# Designing a minibinder for a phage head tail connector

The target is a head tail connector from an unclassified Caudoviricetes phage.

Target sequence: MAVSLAEAKRFLRVDDDVDNAMIKGFIDAAEKFLSAAVGSDCDLEDPRAQFLVLVAVRDMYDGGELNRTVSANTEKLFNSFALQLRTEAGADVSEKQN

Starting binder sequence: SKAREAFVDFFAMALEILFPDEDDYEELRKALRKGADSKESFKDFLKFARKKDKSPEVKIVARLMIKGYVRVFGLDDDDEEEFEEALEN

Modelled complex:
């Protein structure tokens, strides 16, 4: 798992248990967004992945809007990370033809 | 190295998100870049970041940076503990 409920709550500065189910749902959604952007190979233990999940959860929580899941900036970060990971994996597998 | 540059580039974006104050961000970004040069500089960065902000979210992200640094720069658990001690103040 990318982050625990306890860590997410600390990041959000949430002290009570009122929103636990909602926050768990945000964590699950953030992980699915990340896996869709990176692919099934995504290492959820990667500190970059964990940071992205936390930011996405904060966007969902702070937005307070049912129609908004993550910000455009967060989507850019997801895509940037996904590209970094694909490049890293591809560089390891790709042959140096030149 | 490319791994060190990627580490700095990614976590500089994290600093921008955590520290929207432009002056704080620029100071921390420079310290983070210097931290990629040596373990001692990275410890200095961690202490500086915690001095700037004692909030739980900064602490959580600083721990993620420690894990990333150890992973990228091929360090061990003893080094990780040293970084975590630096973060504790």
């Amino acid at each position: 798992m990318a982050v625990s409920l306890a860590e997410a709550k600390r990041f959000l500065r949430v002290d009570d248990d009122v929103d636990n189910a909602m926050i768990k749902g945000f964590i699950d959604a953030a992980e699915k967004f990340l896996s869709a952007a990176v692919g099934s190979d995504c290492d959820l233990e990667d500190p970059r992945a964990q940071f992205l999940v936390l930011v996405a959860v904060r966007d969902m929580y702070d937005g307070g809007e049912l129609n908004r899941t993550v910000s455009a900036n967060t989507e850019k970060l997801f895509n940037s990370f996904a590209l970094q990971l694909r490049t890293e994996a591809g560089a390891d597998v790709s042959e140096k033809q030149n | 190295s490319k791994a060190r540059e990627a580490f700095v580039d990614f976590f500089a974006m994290a600093l921008e998100i955590l520290f929207p104050d432009e002056d704080d961000y620029e100071e921390l970004r420079k310290a983070l870049r210097k931290g990629a040069d040596s373990k001692e500089s990275f410890k200095d960065f961690l202490k500086f970041a915690r001095k700037k902000d004692k909030s739980p979210e900064v602490k959580i992200v600083a721990r993620l940076m420690i894990k990333g640094y150890v992973r990228v720069f091929g360090l061990d658990d003893d080094d990780e503990e040293e970084f975590e001690e630096a973060l504790e103040n």

Every structure and binding outcome here is computed rather than measured, so any of them may be mistaken.

## Binder helices 1 and 4 around target Phe51

We begin with two substitutions in the binder, Val61→Arg and Arg71→Gln. This design is predicted to bind much more weakly than the start. Val61 lies against target Phe51, and Arg71 forms a salt bridge with target Asp43. The variant has no reliable pose, so we can only infer that burying a charge or removing one is costly.

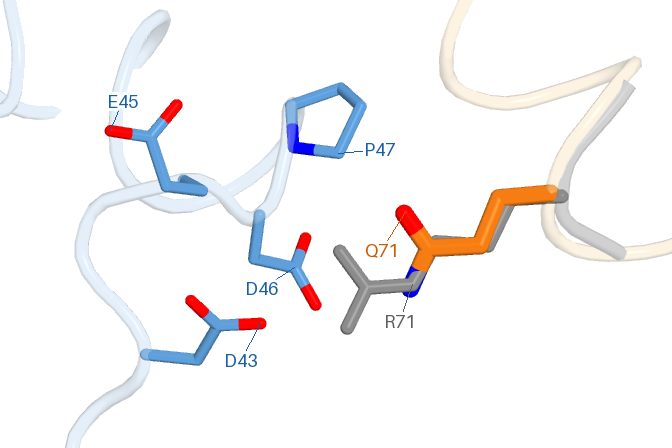
Arg71→Gln overlaid on the earlier pose near target Asp43 and Asp46, with the old side chain gray, the new one orange and target residues blue. The close-ups each come from a single predicted structure, whose polar contacts are dashed; the discussion ignores those that don't recur across predictions.

Next come Phe10→Leu, Ala14→Val, Pro56→Met and Leu64→Phe, and predicted affinity decreases. In the starting binder, Phe10, Ala14 and Leu64 all meet target Phe51, while Pro56 grazes target Arg10. The replacements are nonpolar, so shape may be the problem, but the new placement is too uncertain to tell.

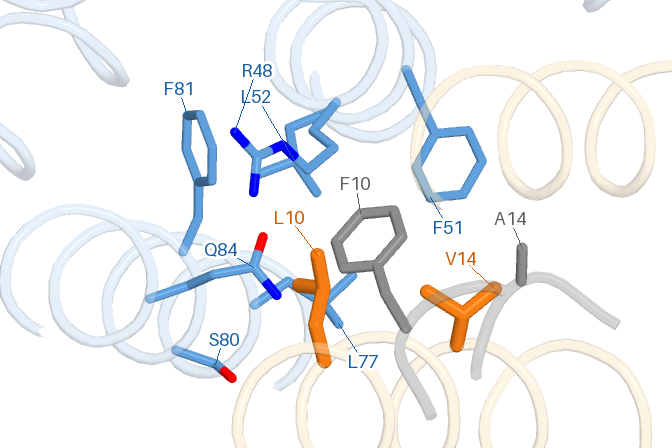
Phe10→Leu and Ala14→Val among target Arg48, Phe51, Leu52 and Phe81.

Met13→Arg with Ile60→Pro is computed to be strongly unfavorable. Met13 normally rests on target Leu77, and Ile60 on target Arg10 and Phe11. No dependable complex emerges. Proline lacks the backbone NH that a helix uses for hydrogen bonding, so it may distort helix 4.

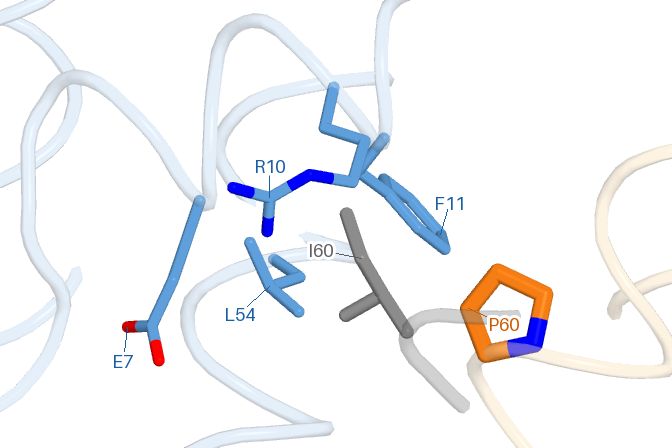
Ile60→Pro beside target Arg10 and Phe11.

Now take Phe10→Tyr, Ala14→Met, Glu57→Ala and Ile60→Lys. The predicted effect is strongly negative, and the pose is unresolved. These substitutions add a hydroxyl and extra bulk near target Phe51, remove Glu57's salt bridge to target Arg13, and put a positive charge near target Arg10. Any of these could contribute.

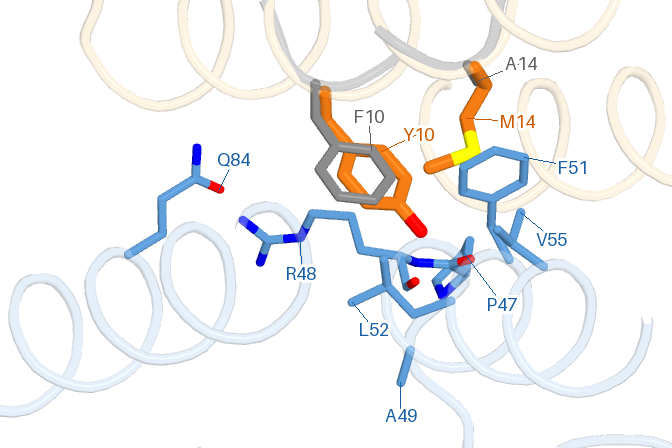
Phe10→Tyr and Ala14→Met overlaid on the earlier pose near target Arg48, Phe51 and Leu52.

Leu18→Phe and Leu64→Glu together are predicted to weaken binding greatly. Leu18 has no lasting target contact, whereas Leu64 nestles against target Pro47, Gln50 and Phe51. A carboxylate would probably be poorly solvated there, although we have no trustworthy pose to check. The start remains the running best.

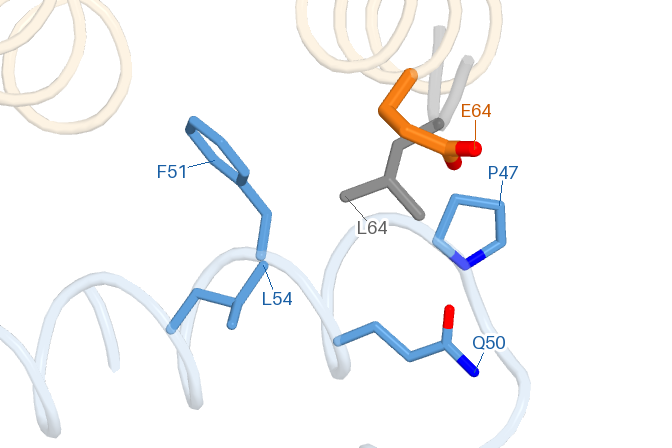
Leu64→Glu facing target Pro47, Gln50 and Phe51.

## Binder helix 1 and the target's Leu77 to Glu88 stretch

With Ala6→Leu and Ile60→Val, predicted affinity increases. Alanine makes no steady contact, but leucine reaches target Leu83, Gln84 and Thr87. Binder Lys2 also gains target Thr87, and binder Phe10 gains target Leu77. Position 60, once firmly against target Arg10 and Phe11, now only brushes target Glu7, Arg10 and Leu54. The broader helix 1 contact is the likelier benefit, and we keep both substitutions as the running best.

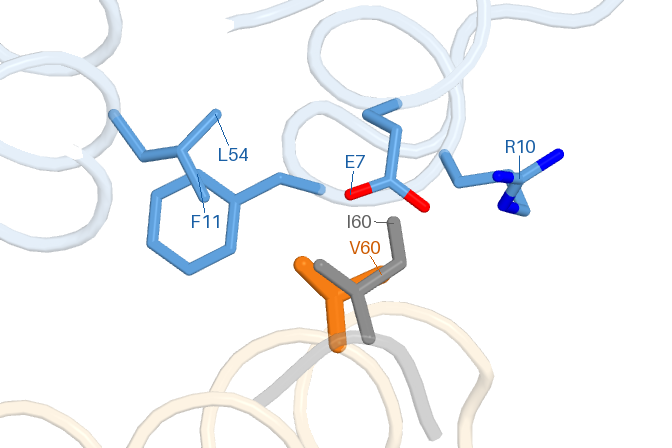
Ile60→Val near target Glu7, Arg10, Phe11 and Leu54.

On that background we try Phe10→His and Pro56→Leu, which are predicted to bind far more weakly. Pro56 only skims target Arg10, but binder Phe10 is surrounded by target Arg48, Phe51, Leu52, Leu77, Ser80 and Gln84. A smaller, more polar ring plausibly fills that pocket poorly, though the variant cannot be placed reliably.

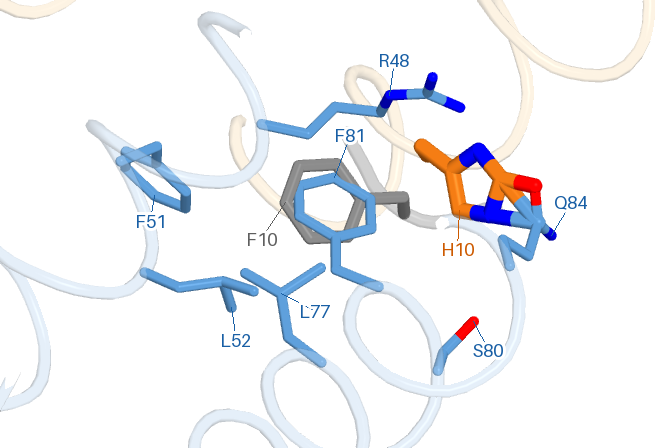
Phe10→His among target Arg48, Phe51, Leu52 and Leu77.

Ile17→Leu and Val61→Leu leave predicted affinity about unchanged. Position 17 keeps target Leu77 and adds Val55 and Asn73. Position 61 keeps target Phe51 but loses target Phe11, and the binder's own Phe11 slips off target Phe51. Gains and losses may cancel, and the running best stays.

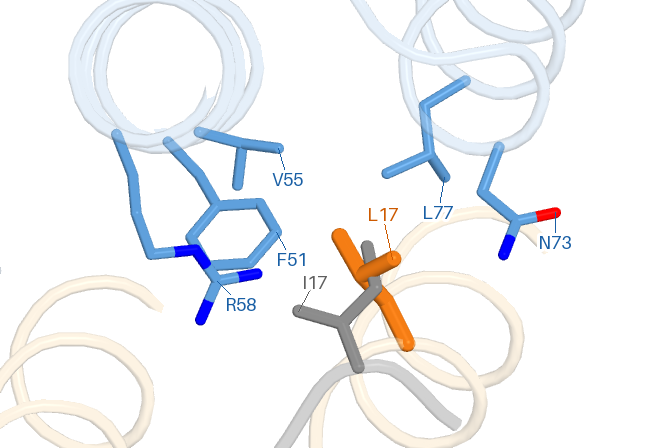
Ile17→Leu near target Val55, Asn73 and Leu77.

## The flanks of the interface

The next design combines Phe11→Trp, Glu57→Arg, Lys59→Glu and Gly68→Leu, and it is predicted to bind more tightly. Trp11 retains target Phe51. Leu68 settles against target Pro47 and Arg48, where glycine only grazed Pro47. Position 57 trades its salt bridge with target Arg13 for a hydrogen bond to the backbone of target Phe11, despite the like charge of nearby target Arg58. Position 59 remains out of contact.

Elsewhere, binder Leu6 leaves target Leu83 and Thr87, meets Arg48 and makes a backbone hydrogen bond to Gln84. Binder Met13 gains target Ser80, while Lys2 loses Thr87. We cannot credit one substitution, and all four enter the running best.

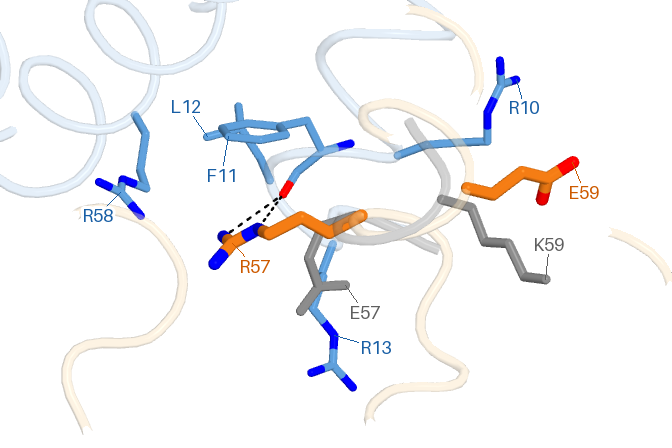
Glu57→Arg and Lys59→Glu, with target Phe11, Arg13 and Arg58.

Leu6→Glu with Arg57→Ile is predicted to weaken binding. Glu6 keeps the backbone hydrogen bond, but gives up leucine's packing against target Arg48 and Glu88 and sets its negative charge beside Glu88. Ile57 touches target Phe11 and Arg13, yet its side chain cannot donate a hydrogen bond. Both losses may matter.

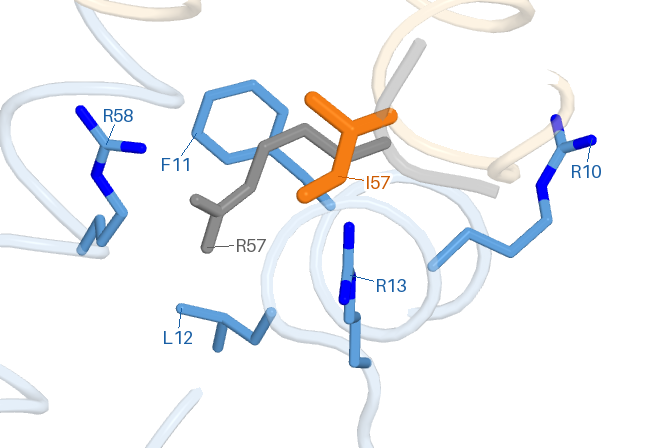
Arg57→Ile beside target Phe11, Arg13 and Arg58.

For Leu6→Lys, Lys43→Leu, Arg50→Lys and Ile66→Ala, the predicted effect is negative. Of these positions, only 6 touches the target. Lysine keeps the backbone bond to target Gln84, but loses leucine's packing and forms no salt bridge with Glu88. That suggests nonpolar contact matters more here than charge, although the other substitutions could affect the binder's fold.

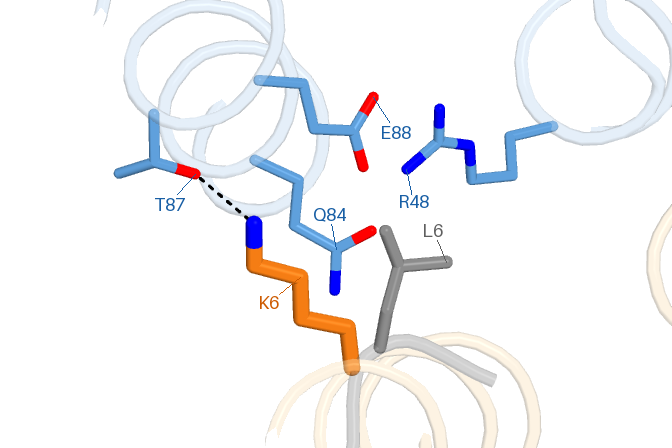
Leu6→Lys near target Arg48, Gln84 and Glu88.

## The surface from target Pro47 to Phe51

We move to Leu6→Met, Trp11→Lys, Val61→Phe and Leu64→Glu. Predicted affinity decreases sharply, with no credible pose. Binder Trp11, Val61 and Leu64 all cover target Phe51, so two new charges and a bulky ring probably disrupt that nonpolar cluster.

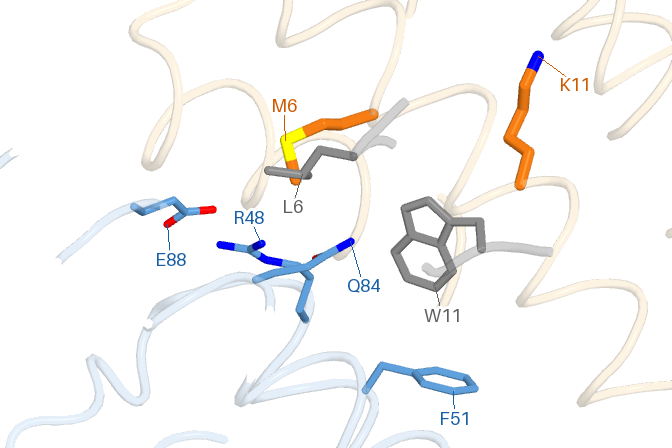
Leu6→Met and Trp11→Lys overlaid on the earlier pose near target Arg48, Phe51, Gln84 and Glu88.

Asp9→Tyr, Arg57→Lys, Leu64→Ala and Leu68→Phe are computed to be highly unfavorable as a set. In the running best, Asp9 lightly touches target Gln84, Arg57 bonds to the target backbone, and both leucines lean on target Pro47. Alanine could leave a gap and phenylalanine could crowd its neighbors, but the uncertain pose leaves the cause open.

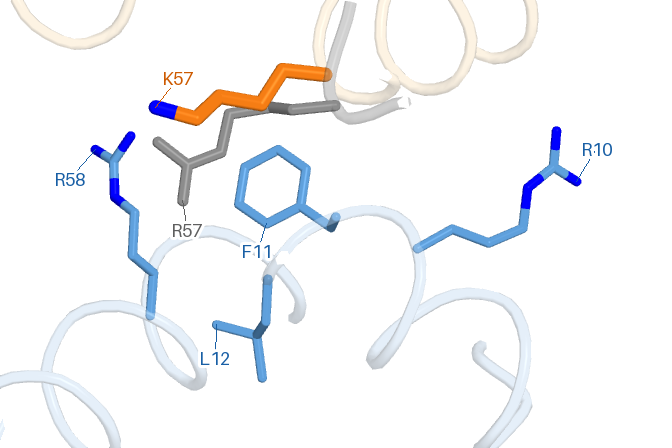
Arg57→Lys near target Arg10, Phe11 and Arg58.

The design with Leu64→Ile and Arg71→Phe is predicted to bind much more weakly. Ile64 still meets target Pro47, Gln50 and Phe51. Phe71 makes no steady contact, whereas Arg71 forms a salt bridge, by now with target Asp46. Helix 1 also loosens, as Leu6 loses target Arg48 and Gln84 and Phe10 loses target Leu77. The missing salt bridge is a plausible cause, though isoleucine's branching could also shift the fit.

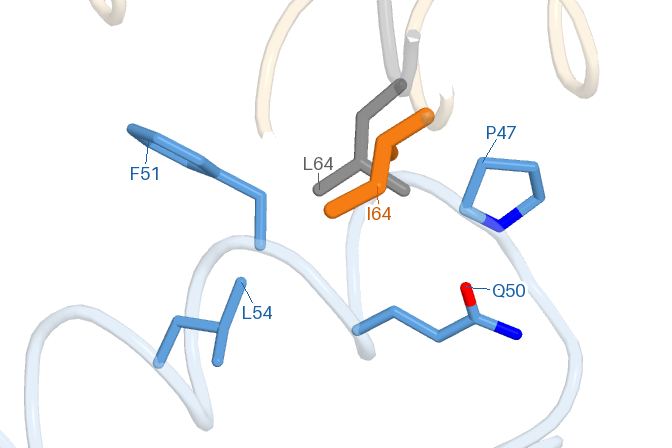
Leu64→Ile against target Pro47, Gln50 and Phe51.

## Contacts near target Leu77 and Arg10

Met13→Trp plus Arg57→Ala is computed to be unfavorable. Tryptophan retains methionine's contacts with target Leu77 and Ser80 but loses Lys76. Ala57 still touches target Phe11, and a main-chain hydrogen bond with target Arg10 replaces the bond to Phe11. Binder Leu6 and Phe10 again shed contacts, so the cost may be spread across the interface.

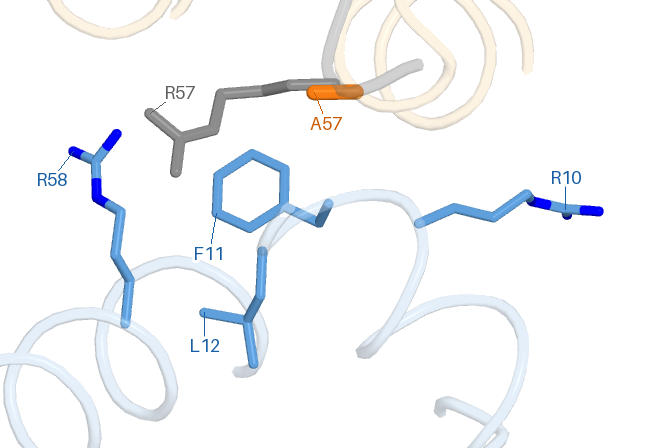
Arg57→Ala near target Arg10 and Phe11.

Ala14→Tyr and Val60→Arg have a large negative predicted effect. Ala14 sits against target Phe51, probably with little room for a ring. Val60 lies close to target Arg10, which could repel another arginine. Without a dependable pose, both explanations are tentative.

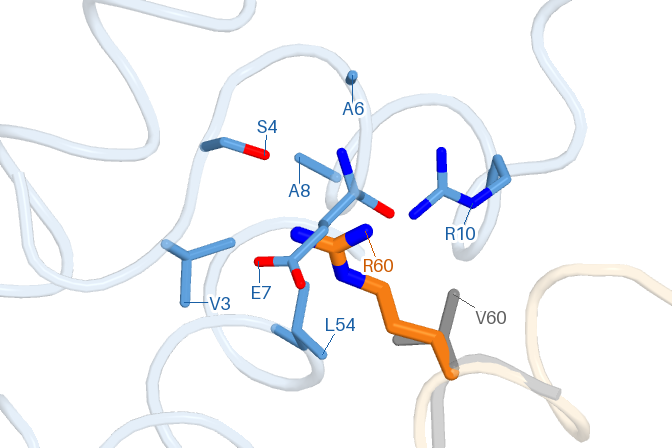
Val60→Arg overlaid on the earlier pose near target Glu7, Arg10 and Leu54.

Lys2→Leu with Met13→Lys is predicted to strengthen binding. Leu2 reaches target Thr87, where lysine had no steady contact. Lys13 loses target Lys76 but stays against Leu77 and Ser80, presumably through its hydrocarbon stem. Binder Ile17 gains target Phe51 and loses Asn73, while Leu6 loses Arg48 and Phe10 loses Leu77. These mixed changes do not fully explain the gain. Both substitutions join the running best.

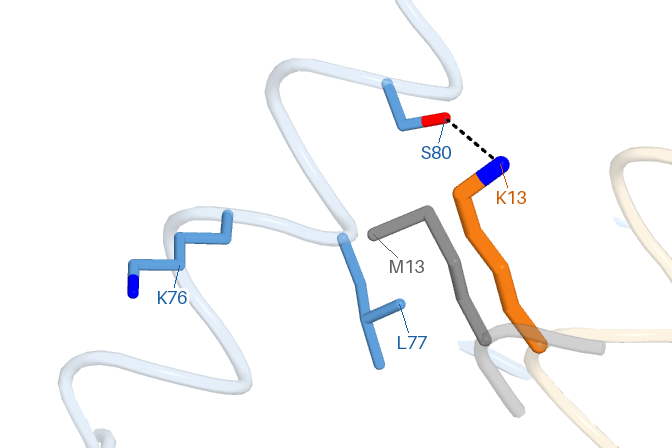
Met13→Lys beside target Lys76, Leu77 and Ser80.

## What this target wants

That design is the best overall, and it is predicted to bind far more tightly than the start. It carries Lys2→Leu, Ala6→Leu, Phe11→Trp, Met13→Lys, Glu57→Arg, Lys59→Glu, Ile60→Val and Gly68→Leu.

Final binder sequence: SLARELFVDFWAKALEILFPDEDDYEELRKALRKGADSKESFKDFLKFARKKDKSPRVEVVARLMIKLYVRVFGLDDDDEEEFEEALEN

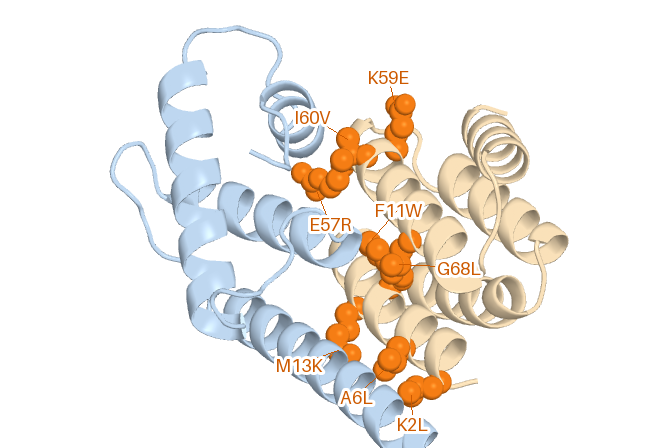
The whole final complex, with the target pale blue, the binder pale orange and side chains that differ from the start as orange spheres.

The predictions favor a closely fitted nonpolar cluster around target Phe51. The binder supplies aromatic rings at 10 and 11, a small alanine at 14, and aliphatic Ile17, Val61 and Leu64. Leucines at 2, 6 and 68 extend the contact toward target Thr87, Glu88 and Pro47, respectively. Valine suffices at 60, and position 13 accommodates a long, flexible side chain over target Leu77.

At the edges, the models favor specific polar contacts: binder Arg71 with target Asp46, and binder Arg57 with the backbone of target Phe11. Binder Asp9 and Ser55 add hydrogen bonds to target Gln84 and Arg13.

The predictions argue against charges at 6 or within the Phe51 cluster, extra bulk at 14, proline at 60, and replacing Phe10, Leu64 or Arg71. Because every design changes several positions at once, these preferences are inferred from combinations.